# Modelled binder designs against diadenosine hexaphosphate hydrolase

Target, diadenosine hexaphosphate hydrolase: MATPDFIRTLRASAGNQLLWLPGVTALVFDDEDRVLLGRRSDTGRWALIGGIPDPGEQPAACAVREVYEETAVRCVAERIVLVQALDPVRYDNGDVCQYMDTTFYCRAVGGEARVNDDESLDVGWFSLDALPDLNEFALFRIKQAMSDTVTWFDPTA

Starting binder: ESFAERIRRIVWELMNNKDYTPDEKLEIVQRLFRVVRKLMRRDADDEEAYEEYEEAYEFLSAVFKELLRELFREQQ

Structure prediction before any mutation:
Amino acid sequence: MATPDFIRTLRASAGNQLLWLPGVTALVFDDEDRVLLGRRSDTGRWALIGGIPDPGEQPAACAVREVYEETAVRCVAERIVLVQALDPVRYDNGDVCQYMDTTFYCRAVGGEARVNDDESLDVGWFSLDALPDLNEFALFRIKQAMSDTVTWFDPTA
Amino acid sequence: ESFAERIRRIVWELMNNKDYTPDEKLEIVQRLFRVVRKLMRRDADDEEAYEEYEEAYEFLSAVFKELLRELFREQQ
């Protein structure tokens, strides 16, 4: 994901300091209950689709936009699966970010999955019983999407 | 016993415990993930410790995927 212009503006004043940002993650399922994943160019690993809302953008709109931009899949956001404050991330250039993530359950309604940006190596649909290697972030979100429809949040202080 | 060996033993005991449902096992494995992730952050500069936490993390990931498969089959 390319650095949004508003973040570049903030970095001009804040340098590498922690920025507390909104983030969205999209769990996109097709009619066969396969999940849409993208293989990231920066890590070489499969991951869920996600991104940063633009100023003024609603989180669900962002999820749908990011899915299209990265994969050419058209989807609708149907519910919030969870909200979670994520751990801080330090990027190679020294920038530090921390995201408040909102994860959406989305249903594919059109388009054919393909690499649609310059930051993805691959895009694909995966059956839940044949998932590729995924980190805890992705696995937990997939599990929560399979649970009863109540939005999850971390109850601990 | 190394940290990774301890995690494997805990998971083995969990997977063999018929009193837990797949959902309950997933919850316990997720808590182990959180512990391991906190240790990885705490000891990021200790290469030897970090490598052992990484081994445990990869093992937990594989176990989690297997439990997801089990849960998915039960819903069919």

All structures and binding outcomes described here were computed; none was measured in a laboratory.

## Helices 2 and 3 between K143 and D129

The first design carried L26M/S61V/Q76R, and the modelled interface improved greatly, making it the best design so far. Binder position 26, on helix 2, packed against the target's K143 with either side chain. On helix 3, S61 had hydrogen-bonded to the backbone of the target's L134, whereas V61 made only light contact with L134, E136 and L139. Q76, in the C-terminal loop, had held nothing steadily, but R76 formed a salt bridge with the target's D129. That pairing of opposite charges may have driven much of the gain, though the three replacements were not separated.

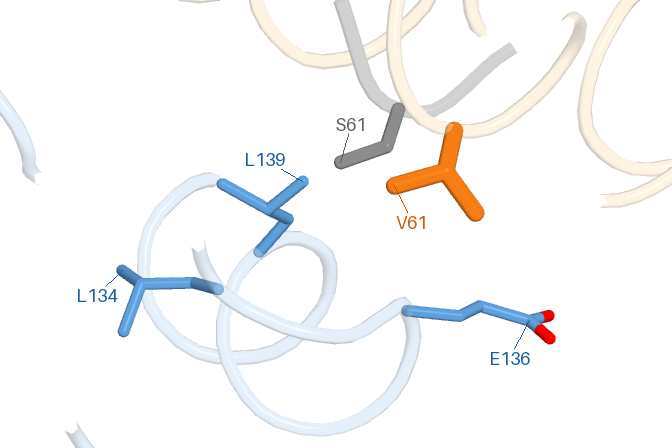
Close-up of S61V, with the old side chain gray, the new one orange and the target's L134, E136 and L139 blue. The close-ups each come from a single predicted structure, whose polar contacts are dashed; the description keeps to bonds found in a majority of the models.

Next came R34Y/V61A/F72M, built on that design. The modelled interface deteriorated, and the best design so far was kept. On helix 2, R34 had sat lightly against the target's D154 and T156; Y34 found no steady partner. A61 still brushed L134 and L139. Near the end of helix 3, M72 kept the packing of F72 on L128 and M146 but lost D129, while the binder's L68 and L71 lost I142 and M146 respectively. One likely factor was the loss of a positive charge beside the acidic D154.

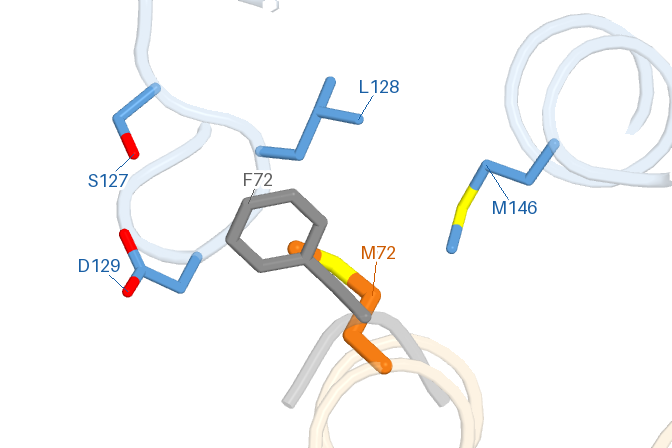
Close-up of F72M, with the target's S127, L128, D129 and M146.

E1G/F33L/K65S left the modelled interface about where it was, so the best design so far did not change. Position 1, in the N-terminal loop, touched nothing before or after. L33, on helix 2, packed on the target's E136 just as F33 had. The larger change was on helix 3: K65 had hydrogen-bonded to the backbone of L131 and P132, paired with D133 and packed on L131 and L139, and S65 kept only the L139 contact. The binder's R69 also lost its hydrogen bond to the backbone of D129, while R73 began packing on that residue. The many contacts of K65 were apparently worth less than their number suggests.

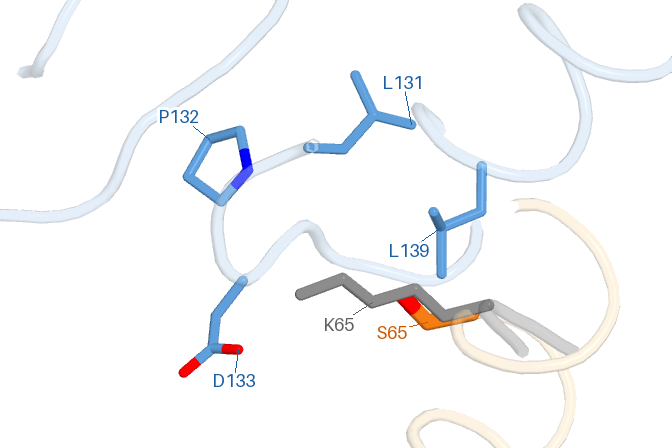
Close-up of K65S, with the target's L131, P132, D133 and L139.

## The E136 face and the D154 edge

With F33Y/R34I/L71Y, the modelled interface deteriorated and the best design so far stood. The whole binder shifted on the target. Y33 lost the packing of F33 on E136, I34 stayed in light contact with D154 and T156, and Y71, on helix 3, packed on K143 instead of M146. The binder's V61, F64 and L68 moved onto E136, but R37 lost its salt bridge with that residue, and Y57 lost both its hydrogen bond and its packing there. Losing the charge pair between R37 and E136 may have hurt, but the shift makes it hard to single out any replacement.

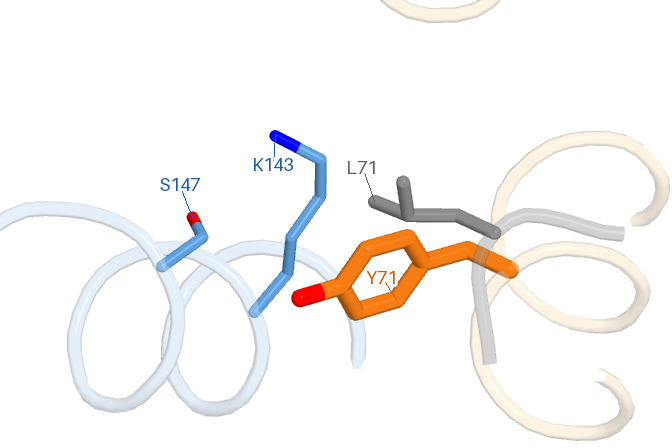
Close-up of L71Y, with the old binder laid onto the new pose and the target's K143 and S147 shown.

R34K/R69Q/F72M was a draw: the modelled interface neither improved nor deteriorated appreciably, and the replacements were not carried forward. K34 formed a salt bridge with the target's D154, where R34 had made only light contact. On helix 3, Q69 still packed on D129 but gave up the hydrogen bond of R69 to that residue's backbone. M72 held on to L128 and M146 without D129, and the binder's L68 and L71 both lost M146. The new charge pair at D154 may have offset these losses.

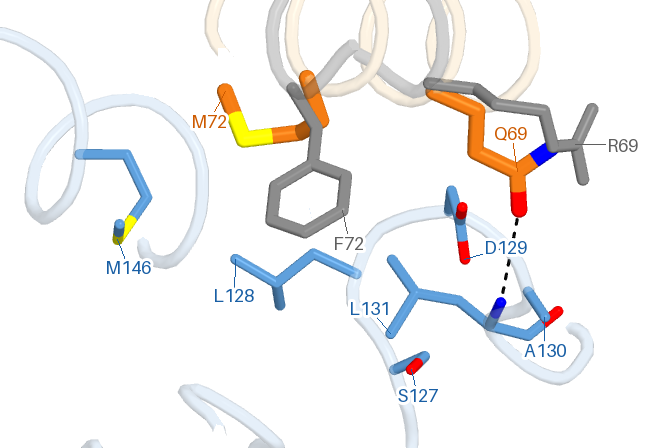
Close-up of F72M and R69Q, with the target's S127, L128, D129, A130, L131 and M146.

The following design combined R34Y/K65L/R73Q. Its modelled interface deteriorated severely, and the best design so far remained in place. The model could not settle the binder on the target, so there are no new contacts to compare. Before the change, R34 lay lightly beside D154 and T156, K65 paired with D133 and bonded to the backbone of L131 and P132, and R73, further along helix 3, lightly met D129. Each replacement removed a positive charge near an acidic target residue, and their combined loss is a plausible cause.

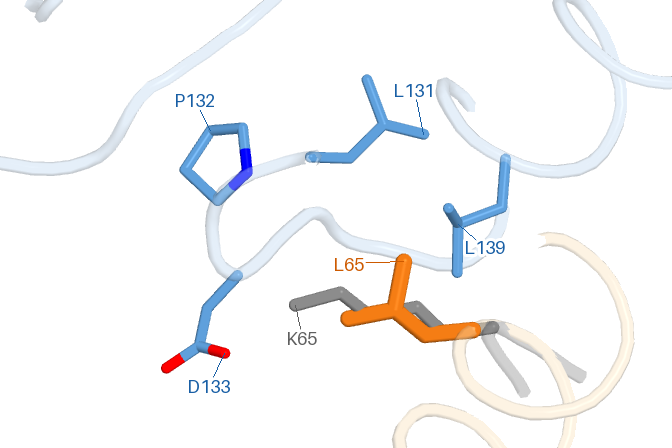
Close-up of K65L, with the target's L131, P132, D133 and L139.

## Charges on helix 2 and the middle of helix 3

D23E/M26L/R37K, all on helix 2, made the modelled interface deteriorate severely, and none was kept. D23 had formed a salt bridge with the target's K143; E23 only grazed S147. L26 packed on K143 as M26 had, and K37 preserved the salt bridge of R37 with E136. On helix 3, the binder's Y57 lost its hydrogen bond to E136, and L68 lost I142 and M146. The missing charge pair with K143 may have contributed, but these contacts do not fully explain so large a drop.

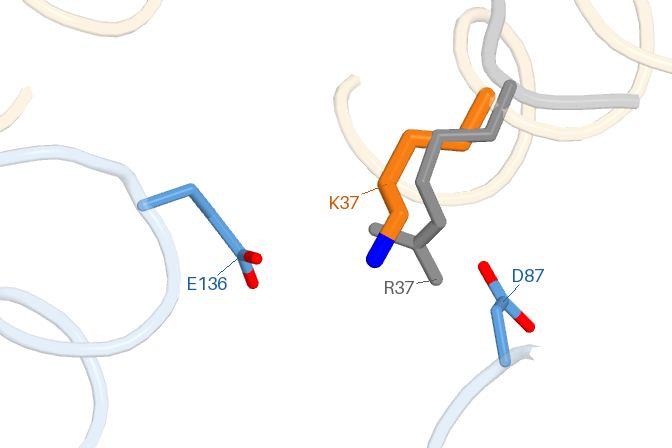
Close-up of R37K, with the target's D87 and E136.

For M26R/F64I/R69L, the modelled interface again deteriorated severely, leaving the best design so far as it was. No dependable placement emerged for this binder. Previously M26 had packed on the target's K143, F64 on L139, F140 and K143, and R69 on D129, with a hydrogen bond to that residue's backbone. R26 would bring a positive charge towards the positive K143, and repulsion there is one likely reason, although the changes on helix 3 could matter as much.

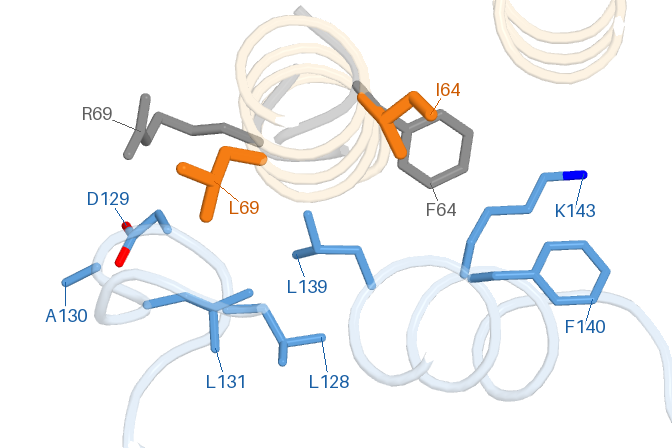
Close-up of F64I and R69L, with the variant laid onto the earlier design's pose and the target's L128, D129, A130, L131, L139, F140 and K143 shown.

A severe deterioration of the modelled interface also followed R41Y/Y57F/F72L, and the best design so far was retained. At the far end of helix 2, Y41 lost the salt bridge of R41 with the target's D87 and found no steady contact. F57 still packed on E136 but could no longer hydrogen-bond to it. L72 kept L128 and M146 and lost D129, and the binder's L68 came away from I142. The probable reason is the loss of polar partners for the acidic D87 and E136.

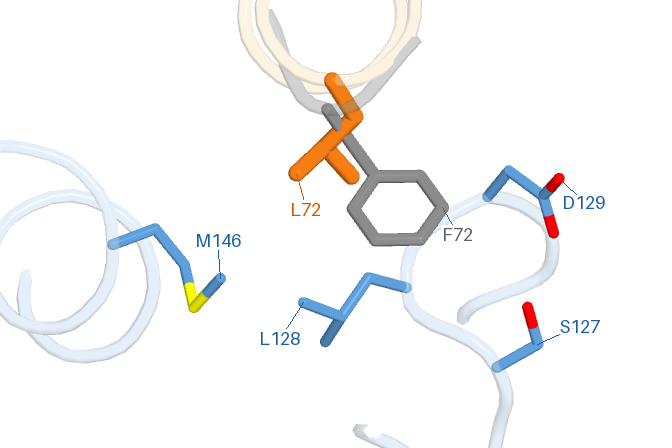
Close-up of F72L, with the target's S127, L128, D129 and M146.

R34Q/R37N/Q75D came next; the modelled interface deteriorated, though less drastically, and the earlier design was kept. Q34 had no steady contact, and N37 merely grazed the target's E136 where R37 had formed a salt bridge. D75, near the end of helix 3, lost a light contact with M146. The binder's Q30 gained packing and a hydrogen bond on E136, but Y57 lost its own hydrogen bond there, and L68 lost I142 and M146. Giving up two positive charges near D154 and E136 probably cost more than Q30 returned.

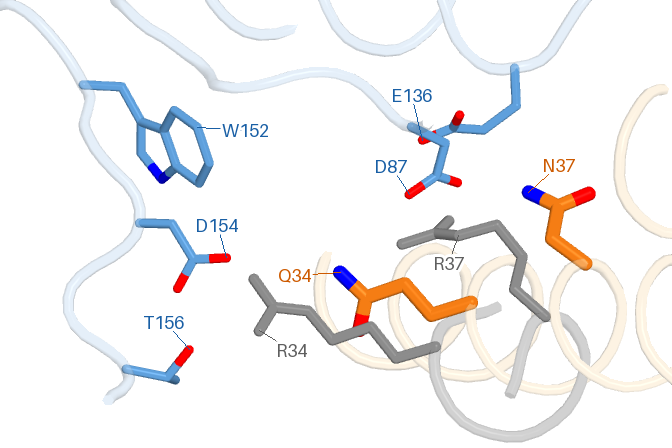
Close-up of R37N and R34Q, with the target's D87, E136, W152, D154 and T156.

## Around Y57 and F72

In F33R/Y57R/L71M, two aromatic residues became arginines. The modelled interface deteriorated severely, and the best design so far went unchanged. The model gave no reliable pose. Until then, F33 had packed on the target's E136, Y57 had both packed on and hydrogen-bonded to it, and L71 had packed on M146. Although arginine carries the opposite charge to E136, that apparently did not make up for the lost aromatic side chains.

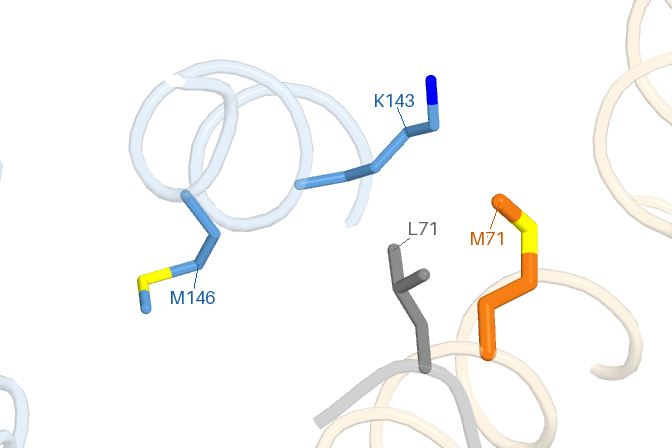
Close-up of L71M, with the target's K143 and M146.

R34Y/Y57R/V61M produced another severe deterioration in the modelled interface, and nothing was carried forward. Here too the predicted placement was unreliable. The replaced residues had been R34, lightly touching the target's D154 and T156; Y57, packed on and hydrogen-bonded to E136; and V61, in light contact with L134, E136 and L139. Removing the aromatic ring at position 57 is again a reasonable suspect, but the other two changes cannot be cleared.

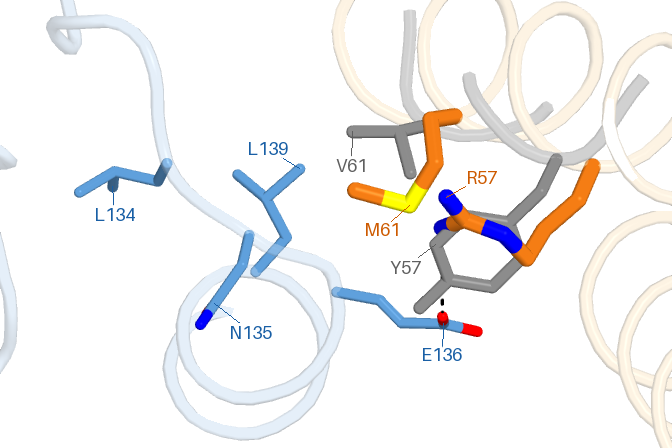
Close-up of V61M and Y57R, with the target's L134, N135, E136 and L139.

With V61P/F72Y/Q75K, the modelled interface held level, and the best design so far kept its place. P61 retained light contact with the target's L134 and L139. Y72 packed on L128, D129 and M146 exactly as F72 had, and K75 gained a hydrogen bond to the backbone of M146. The binder's Y57, however, lost both its packing on E136 and its hydrogen bond to it. The new bond from K75 may have balanced part of that loss.

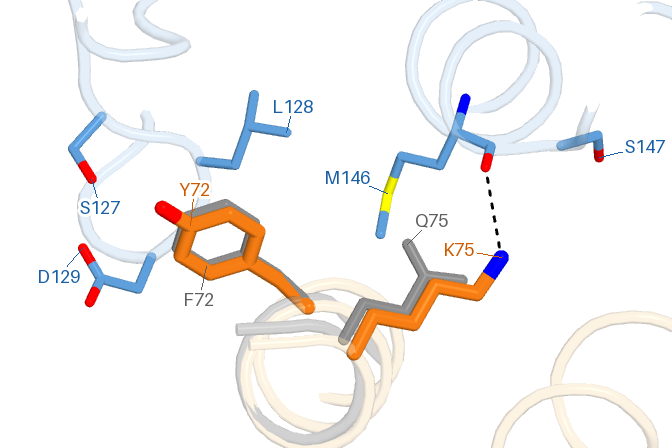
Close-up of F72Y and Q75K, with the target's S127, L128, D129, M146 and S147.

L60M/K65S/F72A, all on helix 3, improved the modelled interface and became the best design so far. Position 60 had no steady target contact with either side chain. S65 kept the packing on L139 but not the bonds of K65 to L131, P132 and D133. A72 still packed on L128 and D129, without M146. Elsewhere, the binder's L68 gained L131 and L139, and E27 formed a salt bridge with K143, while R69 lost its hydrogen bond to the backbone of D129. The new opposite-charge pair at K143 may have helped; the share of each replacement is unknown.

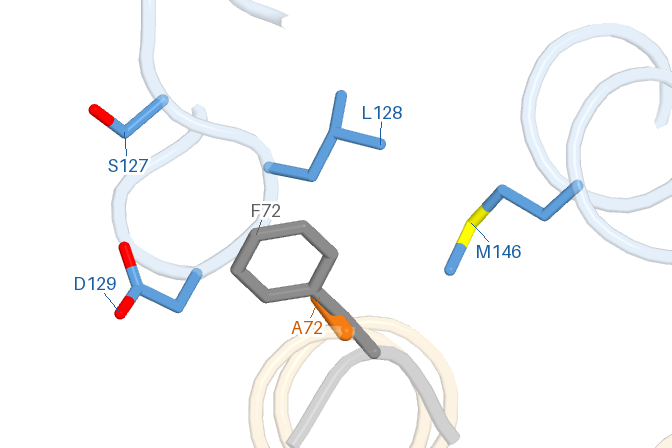
Close-up of F72A, with the target's S127, L128, D129 and M146.

On this new background, M26N/Y57A/R73E was tried. The modelled interface deteriorated severely, so the replacements were dropped. N26 still packed on the target's K143, but A57 reached nothing, and E73 only skimmed D129, on which R73 had packed. The binder's E27 lost its salt bridge with K143 and R37 its salt bridge with E136, while F64 moved from L139 to E136. The small A57 could not replace the aromatic packing or hydrogen bond of Y57, which is a likely part of the cause.

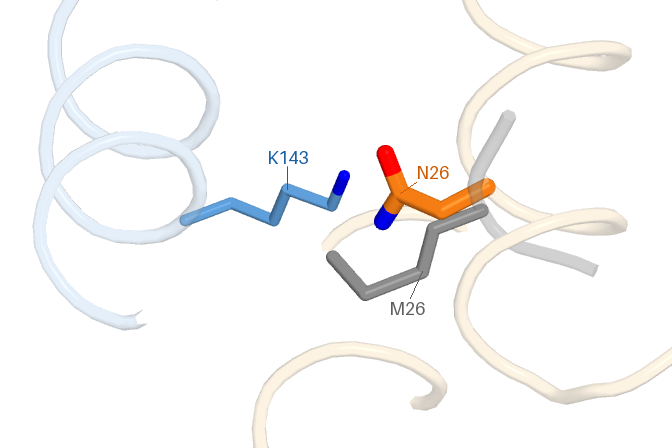
Close-up of M26N, with the target's K143.

## The K143 charge and the D129 end

D23E/Q30E/R34K changed three positions on helix 2. The modelled interface improved, and this became the best design so far. E23 had only light contact with the target's K143, losing the salt bridge of D23, and the binder's E27 lost its own pairing there. E30, however, kept the packing of Q30 on F140 and added a salt bridge with K143. R34 had no steady contact in the preceding design, whereas K34 paired with D154. The two new pairs of opposite charge offer a plausible explanation.

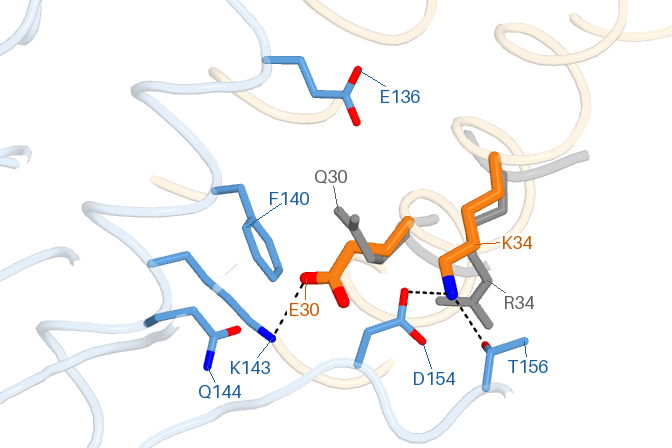
Close-up of Q30E and R34K, with the target's E136, F140, K143, Q144, D154 and T156.

Then R37K/R69I/R76L replaced three arginines, and the modelled interface deteriorated severely; the best design so far was unaffected. K37 kept the salt bridge with the target's E136 but lost the packing of R37 on it. I69 still packed on D129 without the hydrogen bond of R69 to the backbone of L131. L76 lost the salt bridge of R76 with D129 and only grazed S127. The loss of positive charge beside D129 was probably harmful, in keeping with the polar contacts that disappeared.

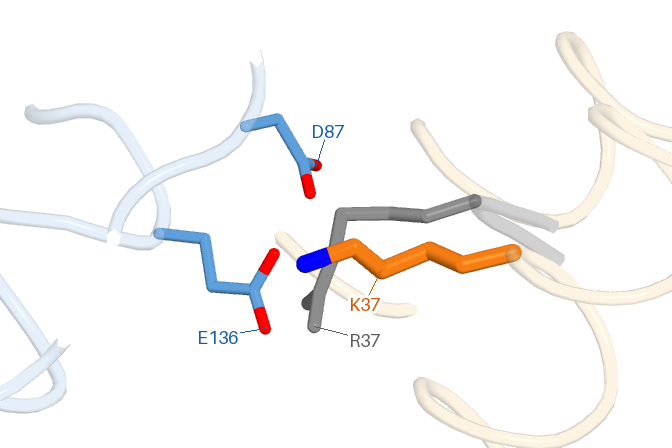
Close-up of R37K, with the target's D87 and E136.

W12A/F64Y/E66D improved the modelled interface, and this version became the best design so far. Position 12, on helix 1, and position 66, on helix 3, had no steady target contact before or after. Y64 packed on the target's L139 and F140, just as F64 had. The contacts therefore do not explain the improvement, nor do they show which replacement was responsible.

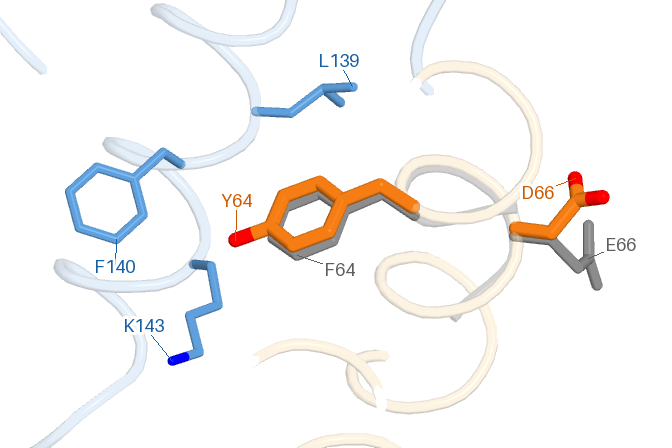
Close-up of F64Y and E66D, with the target's L139, F140 and K143.

F33W/L68M/R76E caused a severe deterioration in the modelled interface and was not adopted. W33 packed on the target's E136 and also hydrogen-bonded to it. M68 kept L139, I142 and K143 and added M146, and the binder's Y64 gained K143. Against these apparent gains, E76 placed a negative charge close to D129, where R76 had formed a salt bridge. Repulsion between the like charges is the most evident explanation.

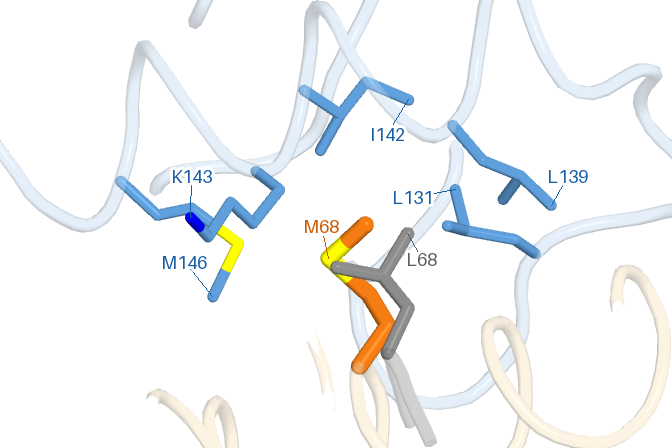
Close-up of L68M, with the target's L131, L139, I142, K143 and M146.

## The final design

The best design overall was the one that introduced W12A/F64Y/E66D on top of the earlier retained replacements. Its modelled interface was far better than that of the starting binder, and its pose was predicted with confidence.

Final binder: ESFAERIRRIVAELMNNKDYTPEEKMEIVERLFKVVRKLMRRDADDEEAYEEYEEAYEFMVAVYSDLLRELAREQR

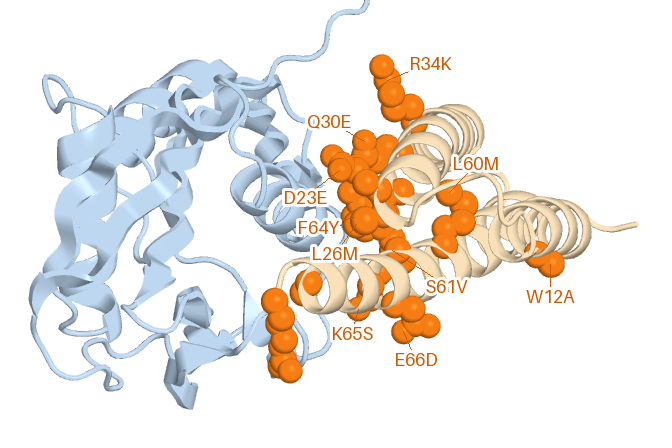
The whole final complex, with the target pale blue, the binder pale orange and the side chains that differ from the start shown as orange spheres.

## What this target wants from a binder

The predictions favor a binder whose charges mirror those of the target. Along helix 2, R37 and R41 faced the acidic D87 and E136, and every design that replaced either one fared worse, even when lysine kept the salt bridge at position 37. At position 34, lysine paired with D154 in a design that held level and in one that improved, while tyrosine, isoleucine and glutamine appeared only in designs that deteriorated. Near the C-terminus, arginine at 76 suited D129; leucine and glutamate there both accompanied severe losses. The target's K143 calls for the opposite charge, supplied by E30 in the final design.

Between these charges, the predictions favor aromatic and non-polar side chains. Y57 is the safest choice beside E136, since phenylalanine, arginine and alanine all occurred in severely weakened designs. Yet one design held level despite losing the contacts of Y57, so those contacts are not the whole story. F33 also suits E136; leucine was tolerated, while tyrosine, arginine and tryptophan came with losses. Position 64 accepted phenylalanine or tyrosine over L139 and F140, and leucine remains the best-supported choice at 68 and 71. At position 26, methionine or leucine can pack on K143, whereas arginine and asparagine appeared only in failing combinations.

Some positions need less than their contacts imply. Serine served at 65 and alanine at 72, both in the final design, so neither a long charged side chain nor a large aromatic one is essential there. R69 could become glutamine without a net change, but leucine and isoleucine at that position accompanied severe deterioration.

What the predictions advise against is removing positive charge near D87, E136, D154 or D129, placing negative charge beside D129, or adding positive charge beside K143. Because every design changed three residues at once, these are patterns across combinations, not proven effects of single replacements.